# Nanobody variants against a dienelactone hydrolase domain protein

The target is a dienelactone hydrolase domain-containing protein from Sphingomonadales.

Target sequence: MNDTGGGEPYAYFHGTKALLGELFRPRLQPNGRVVLVIHEADGIGGNVRRHCHKLADLGYTALAADMHGNGEPLEGEAMRRALDEFRKHPDLVRGRVRAGFDALLSVTGVNPAASAAIGFCFGGFAALELARSGAEIAAVASFHGLLTTARPAQTGGVNARIAVFTGARDPLVPHEDVAAFQREMMQAQAQWQLTTYGDARHSFTNEDVDRLGDARMAYDAAAHRLSWRALIDFLDLSLASQSII

Starting nanobody, numbered sequentially along the chain: EVQLLESGGGEVQPGGSLRLSCAASGFTVSDNLMGWYRQAPGKQREWVSTIRPSGRIDYAESVKGRFTISRDNAKNTLYLQMSSLRAEDTAVYYCAATLPKRLGRVPVGNPKNVYWGQGTLVTVKP

Predicted structure:
């Protein structure tokens, strides 16, 4: 297991909702760029933490966003209700992600041109919702996230460059939803790209997911490595560099 | 009234050990997010370690394996055991508490529920 522990707890708010993210700073050579990282269904866990550490090792400052409140994971019915509310209410999910994005910019002082948001599973959906909201952010990426939305992007309404990484065998993201996403992005006149990994299922980046015993999900080492490398190139091309203080 | 009082700082040789204490009053240490931060001369305050109410502990990479955070609920006290100290560990060390809601008045523009001690100086000789 590659979980090296959590980041610095960082408290922030969405309206009256108290949130507790985790901040991961580079130890060696900061690159002046920042990434909001949005967690899977249950909250900030090992997979998000591992990827935040990978970003920090490359010089990014990363903030793992808390979508559920108080830095506490959810499970069972409470988790399902929270996800359903986010799916049904675009203003709620977009505002919640935006609160994390604003917190990242505030704590780092970085210009939005040097900022990105990425997410895994539920977090992939949430990152795309931020892009659909017209947030001034340079780049957004989704890993095995749901691609449908209750409020599609409007023409000219997407400022971020968008990268989507999805598995062809992911039953939670059927081919029809991928096609609908492509049409939405074309209609929005967004700058976007999408990569499909032919053998990958849901949660293909999560080294721990096989422990769940869920046939819809599986770790795929090749898809993980290729998509992560593609993400790093995408960030390098999309984000401006900031002076380091 | 929320108070955090650090103690245990001092001078130490490289490779030495110190234990810092933070006596808390006005709230229960085990119910809140507690942490240690440090500020070296001319640098920004940096995170060292936290312990959550659940008991989850996290460390900054620069201190992992050398420092141990703990708490004593009976004494309402937070600790930082530091070992294998290096010159770069020289700093003022601060105890911090993040409470689930604000206690008392908070000035406009201060959205944080974070309370700080006055700090204790740790000097590792060159």
């Amino acid at each position: 297991m590659n979980d090296t522990g959590g980041g610095e707890p960082y408290a922030y708010f969405h309206g009256t909702k108290a949130l507790l993210g985790e901040l991961f700073r580079p130890r060696l050579q900061p690159n002046g760029r920042v990434v909001l990282v949005i967690h899977e269904a249950d909250g900030i866990g090992g997979n998000v933490r591992r990827h935040c550490h990978k970003l920090a090792d490359l010089g990014y400052t990363a903030l793992a966003a808390d979508m559920h409140g108080n830095g506490e994971p959810l499970e069972g019915e409470a988790m399902r209700r929270a996800l359903d509310e986010f799916r049904k209410h675009p203003d709620l999910v977009r505002g919640r992600v935006r609160a994390g994005f604003d917190a990242l910019l505030s704590v780092t002082g970085v210009n939005p041109a040097a900022s990105a948001a990425i997410g895994f599973c539920f977090g992939g959906f949430a990152a795309l919702e931020l892009a659909r909201s017209g947030a001034e952010i340079a780049a957004v990426a989704s890993f095995h996230g749901l691609l449908t939305t209750a409020r599609p992007a409007q023409t000219g309404g997407v400022n971020a460059r968008i990268a989507v990484f999805t598995g062809a065998r992911d039953p939670l993201v059927p081919h029809e939803d991928v096609a609908a996403f492509q049409r939405e992005m074309m209609q929005a006149q967004a700058q976007w790209q999408l990569t499909t990994y032919g053998d990958a299922r849901h949660s293909f980046t999560n080294e721990d997911v096989d422990r769940l015993g869920d046939a819809r999900m599986a770790y795929d080492a090749a898809a993980h490595r290729l998509s992560w490398r593609a993400l790093i190139d995408f960030l390098d091309l999309s984000l401006a560099s900031q002076s380091i203080i | 009234e929320v108070q955090l009082l650090e103690s245990g700082g001092g001078e130490v040789q490289p490779g030495g050990s110190l234990r810092l204490s933070c006596a808390a009053s006005g709230f229960t240490v085990s119910d809140n997010l507690m942490g240690w931060y440090r500020q070296a001369p001319g640098k920004q305050r940096e995170w060292v370690s936290t312990i959550r109410p659940s008991g989850r502990i996290d460390y900054a990479e620069s201190v992992k394996g050398r420092f141990t955070i703990s708490r004593d609920n009976a004494k309402n006290t937070l600790y930082l055991q530091m070992s294998s100290l290096r010159a770069e560990d020289t700093a003022v060390y601060y105890c911090a508490a993040t409470l689930p809601k604000r206690l008392g008045r908070v000035p406009v523009g201060n959205p944080k529920n974070v309370y700080w001690g006055q700090g204790t100086l740790v000097t590792v000789k060159p």

All structures and effects described here are computed predictions, not measurements, and real binding may differ.

## 1. R56A and D58T

The first candidate alters two residues in the nanobody's CDR2. R56 lies near the like-charged target R49, while D58 rests against target G6 and hydrogen-bonds to its backbone. Computed binding goes down, so the starting sequence remains the working design.

A56 has no lasting contact, T58 only grazes target E22 and R49, and the nanobody shifts, bringing its W47 and Y59 to target G6. Any relief of charge repulsion apparently fails to repay the loss of the original side chains.

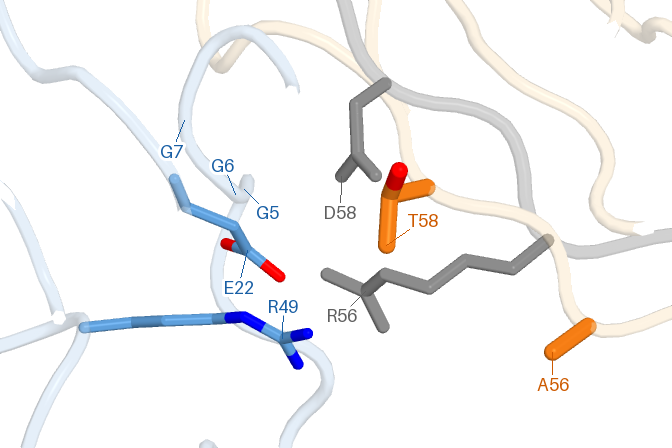
R56A and D58T near target G6, E22 and R49, with old side chains gray, new ones orange and target residues blue. Throughout, dashed lines are the polar contacts of just the one model drawn; some don't hold up in repeat predictions, and the text doesn't count them.

## 2. L33V

In CDR1, L33V shortens a leucine that lies against target strand residues P9 and L20. The result is a large predicted gain, and this candidate becomes the working design.

V33 keeps both partners in a shifted pose. Binder R56 now leans on target R49, while binder R52 loses its hydrogen bond to the target G71 backbone. The smaller side chain probably lets the nanobody settle more comfortably against the strands.

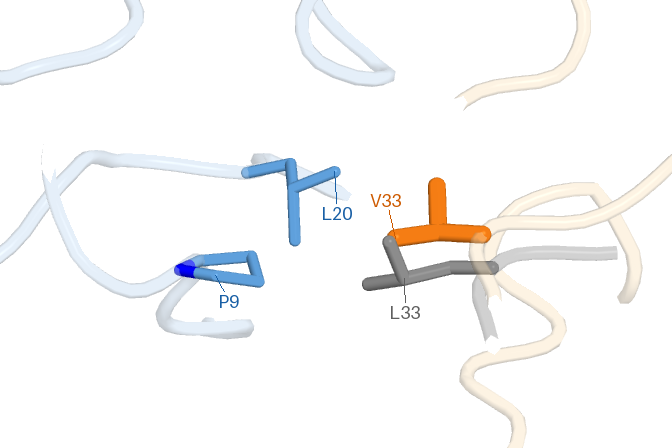
L33V beside target P9 and L20.

## 3. R52L and R56Y

This candidate replaces two CDR2 arginines. R52 forms a salt bridge with target E22; R56 pairs with target D3, hydrogen-bonds to the T4 backbone and lies against R49. Predicted binding is far weaker, and neither mutation is kept.

The nanobody cannot be placed reliably, so its new contacts are unknown. Losing the salt bridges is a plausible cause, although the two mutations cannot be separated.

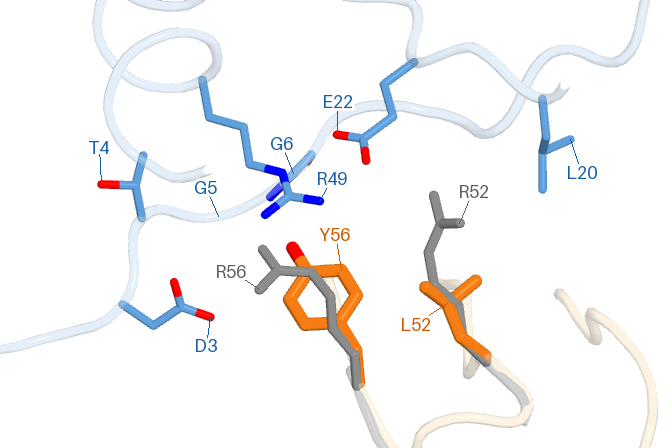
R52L and R56Y, laid onto the earlier pose, with target D3, T4, E22 and R49.

## 4. T98I and K112P

Both mutations fall in CDR3, where T98 brushes target A11 and L20, and K112 lightly meets target Y10, A11 and F13. The calculation favors the pair, which joins the working design.

I98 packs against target P9, whereas P112 has no persistent partner. Isoleucine may suit this nonpolar patch better than threonine, and proline may stiffen the loop, but either could account for the gain.

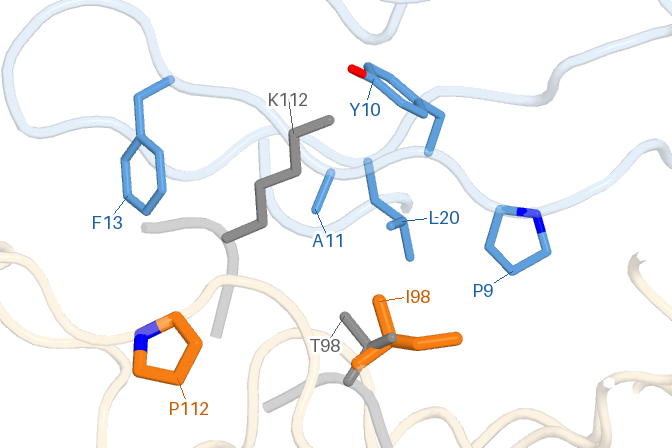
T98I and K112P with target P9, Y10, A11, F13 and L20.

## 5. D58N and P107S

D58N neutralizes the aspartate bonded to the target G6 backbone, and P107S replaces a CDR3 proline resting on target F13. Computed binding drops sharply, leaving the working design unchanged.

The pose moves, N58 only skims G6, and S107 makes no stable contact. Asparagine generally accepts hydrogen bonds less strongly than aspartate, which may loosen the hold on the target's glycine-rich loop. Lost packing on F13 could also contribute.

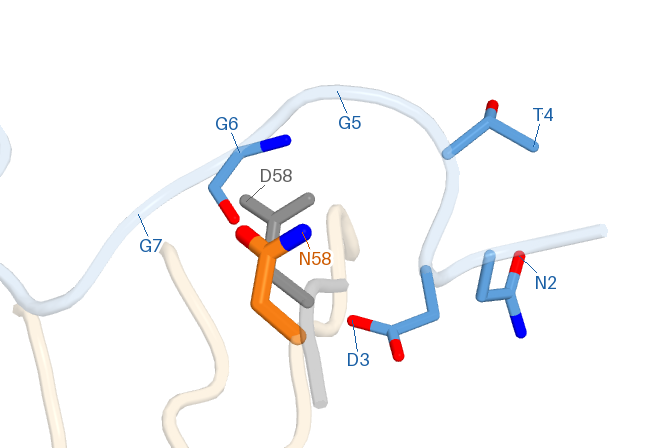
D58N beside target residues N2 through G7.

## 6. D58N and L99Y

Here D58N, at the contact with target G6, accompanies L99Y in CDR3. L99 sits among target A11, F13, A18 and L20. A large predicted loss follows, and the candidate is set aside.

In the altered pose, N58 leaves G6 for faint contact with target E22 and R49, Y99 retains only A11, and binder R56 loses its bond to target T4. Tyrosine may fit the leucine's site poorly, although a second loss involving D58N also casts suspicion on that mutation.

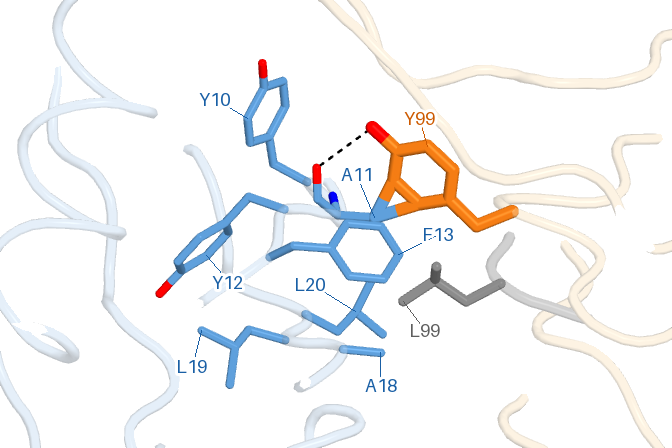
L99Y among target A11, F13, A18 and L20.

## 7. R56Q and K101R

Binder R56 bonds to the target T4 backbone and lies along R49, while K101 in CDR3 just reaches target E72. Changing them to glutamine and arginine, respectively, is predicted to be very harmful, and the working design stands.

Q56 scarcely meets R49, and R101 finds no regular partner. As the pose shifts, binder L99 also parts from target A11 and F13. Glutamine may lack the reach to engage the target's loop and helix together.

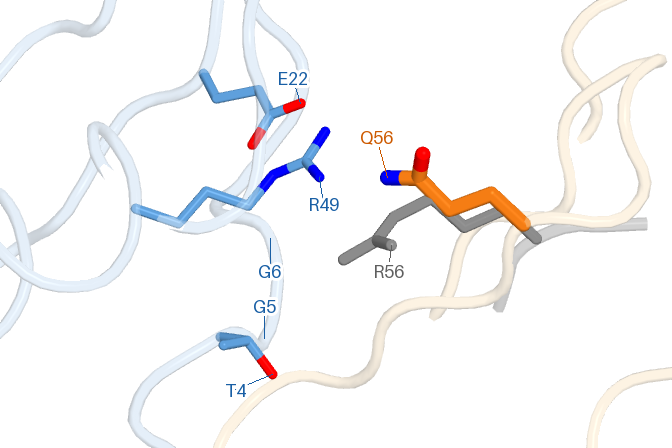
R56Q with target T4, G6, E22 and R49.

## 8. R56L and N113D

R56L puts leucine in place of the arginine contacting target T4 and R49. N113D adds a charge in CDR3, where N113 hydrogen-bonds to the target A11 backbone and packs against A11 and F13. The calculation strongly disfavors this candidate, and it is dropped.

No dependable pose emerges. Neither new side chain normally donates a hydrogen bond, so attachments to the target backbone may be lost at both sites.

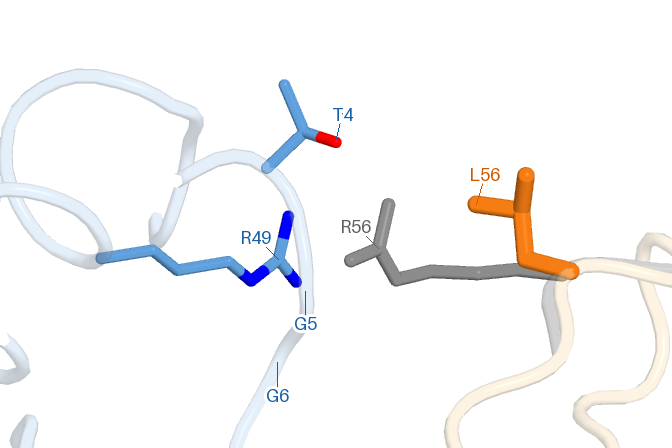
R56L, superimposed on the earlier pose, near target T4, G5, G6 and R49.

## 9. R56E and P107F

R56E reverses the charge beside target T4 and R49, and P107F exchanges the proline on target F13 for an aromatic residue. Predicted binding is weaker, so neither is carried forward.

E56 forms a salt bridge with R49 but lacks the T4 bond, and F107 has no sustained contact. The new charge pair seems insufficient to offset what the two positions give up.

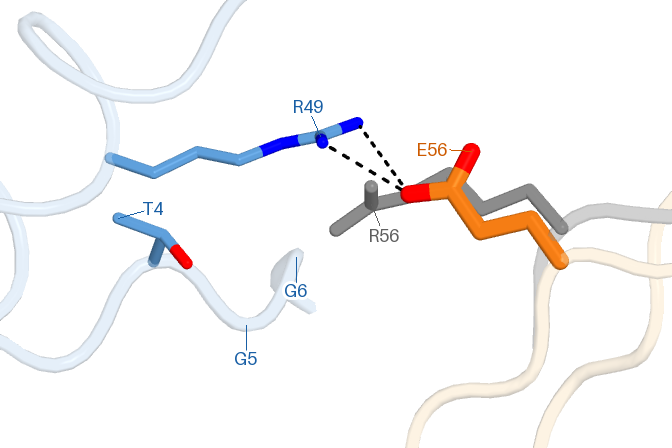
R56E with target T4, G5, G6 and R49.

## 10. P100L and G104K

These mutations replace a CDR3 proline and glycine, neither of which touches the target consistently. Computed binding goes up, and both enter the working design.

L100 lies against target L20, and K104 grazes target F13. Elsewhere, binder Y37 hydrogen-bonds to target E8, and binder L103 and P112 meet target F13 and Y10, respectively. In exchange, binder V33 leaves L20, and L99 leaves A11 and F13. The gain may reflect repacking of CDR3 across the strands, though neither mutation is tested alone.

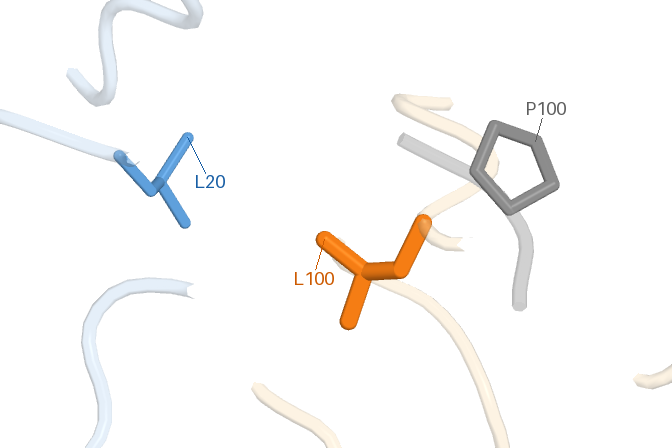
P100L next to target L20.

## 11. K104T and R105P

Threonine replaces K104, in light contact with target F13, and proline replaces R105, which skims target F13, G15 and T16. The pair is predicted to be harmless but brings no clear benefit, so the working design is retained.

T104 remains marginal, P105 packs against F13, and binder R56 stops resting on target R49. These changes may cancel, or these CDR3 positions may simply matter little.

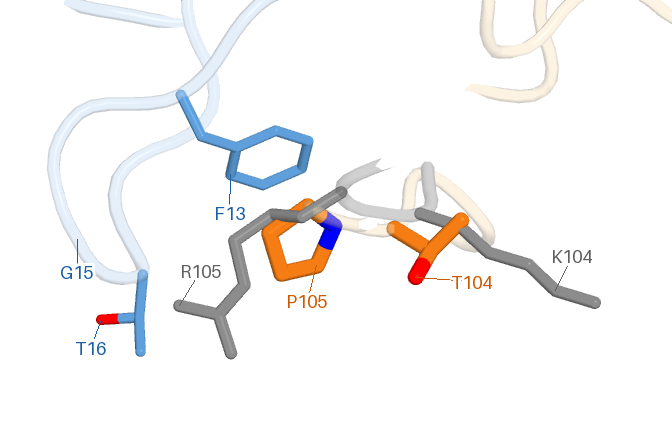
K104T and R105P near target F13, G15 and T16.

## 12. R56Q and D58Y

This candidate substitutes glutamine for R56, which engages target D3, T4 and R49, and tyrosine for D58, which bonds to target G6. Computed binding falls steeply, and both mutations are discarded.

Q56 only brushes target N2. Y58 lies against target T4, G6 and R49 and hydrogen-bonds to R49. This added packing apparently cannot replace the D3 salt bridge and the hydrogen bonds to the loop backbone.

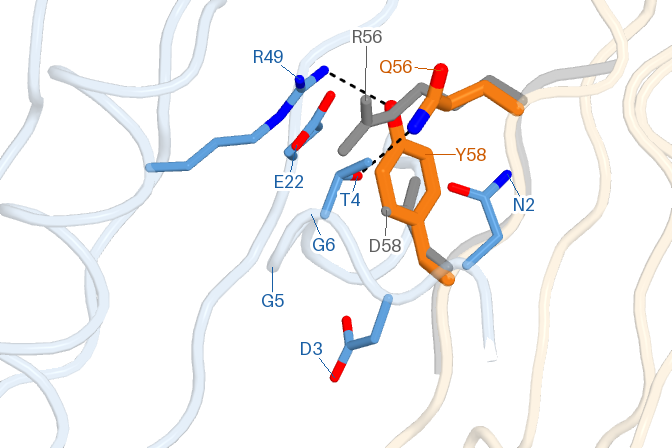
R56Q and D58Y with target N2, D3, T4, G6 and R49.

## 13. N110I and P112M

In CDR3, N110I alters a residue without a stable target partner, and P112M replaces the proline against target Y10. The outcome is a predicted loss, and the working design stays as it is.

I110 likewise has no lasting contact, while M112 meets target F13 instead of Y10. Losing proline's rigidity or its Y10 contact may be costly, as may leaving an isoleucine unpartnered.

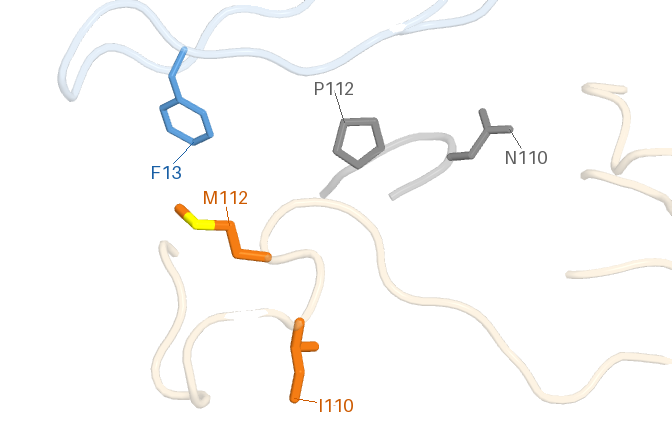
N110I and P112M with target F13, the old binder laid onto the new pose.

## 14. T50I and R105T

T50I enlarges a CDR2 residue seated on target P9, and R105T shortens one lightly touching target F13, G15 and T16. Predicted binding is much weaker, and the candidate is not adopted.

I50 still meets P9, but T105 has no steady partner and the pose changes. Binder V33 moves from P9 to target L20, and binder Y37 loses target E8, while CDR2 gains contact with target E72. Extra bulk beside P9 may displace the nanobody, although R105T could share responsibility.

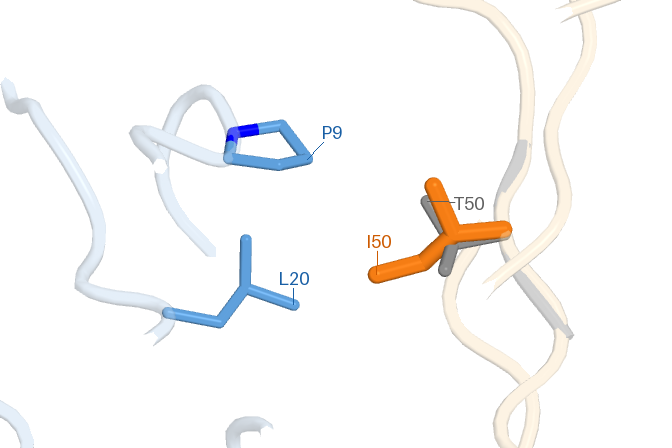
T50I with target P9 and L20, the old binder laid onto the new pose.

## The final design and what the predictions favor

Candidate 10 is the best design overall. It carries L33V, T98I, P100L, G104K and K112P, and its predicted binding is far stronger than that of the start.

Final sequence: EVQLLESGGGEVQPGGSLRLSCAASGFTVSDNVMGWYRQAPGKQREWVSTIRPSGRIDYAESVKGRFTISRDNAKNTLYLQMSSLRAEDTAVYYCAAILLKRLKRVPVGNPPNVYWGQGTLVTVKP

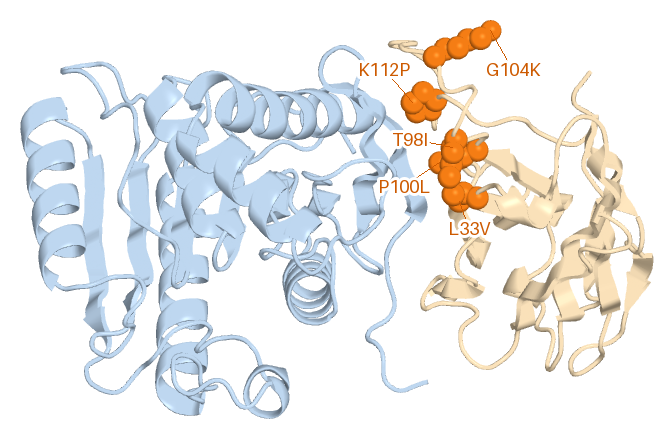
The whole final complex, with the target pale blue, the binder pale orange and side chains that differ from the start as orange spheres.

Along the target strands, the predictions favor closely fitted, largely nonpolar side chains. Binder V33, W47, T50 and I98 gather around target P9, while I98 and L100 cover target L20. Binder L103 lies on target A11 and F13, P111 and P112 rest on target Y10, and Y37 hydrogen-bonds to target E8. Only the preference for valine over leucine at position 33 rests on an isolated mutation.

In CDR2, the predictions favor charged side chains with specific partners: R52 for target E22, R56 for target D3, T4 and R49, and D58 for the target G6 backbone. Every candidate replacing one of these is disfavored, although each carries a second mutation. Binder positions 104 and 105 appear more tolerant. The calculations thus argue against adding bulk at positions 33 and 50, trading backbone hydrogen bonds for packing, or removing R56 merely because it lies near another positive charge.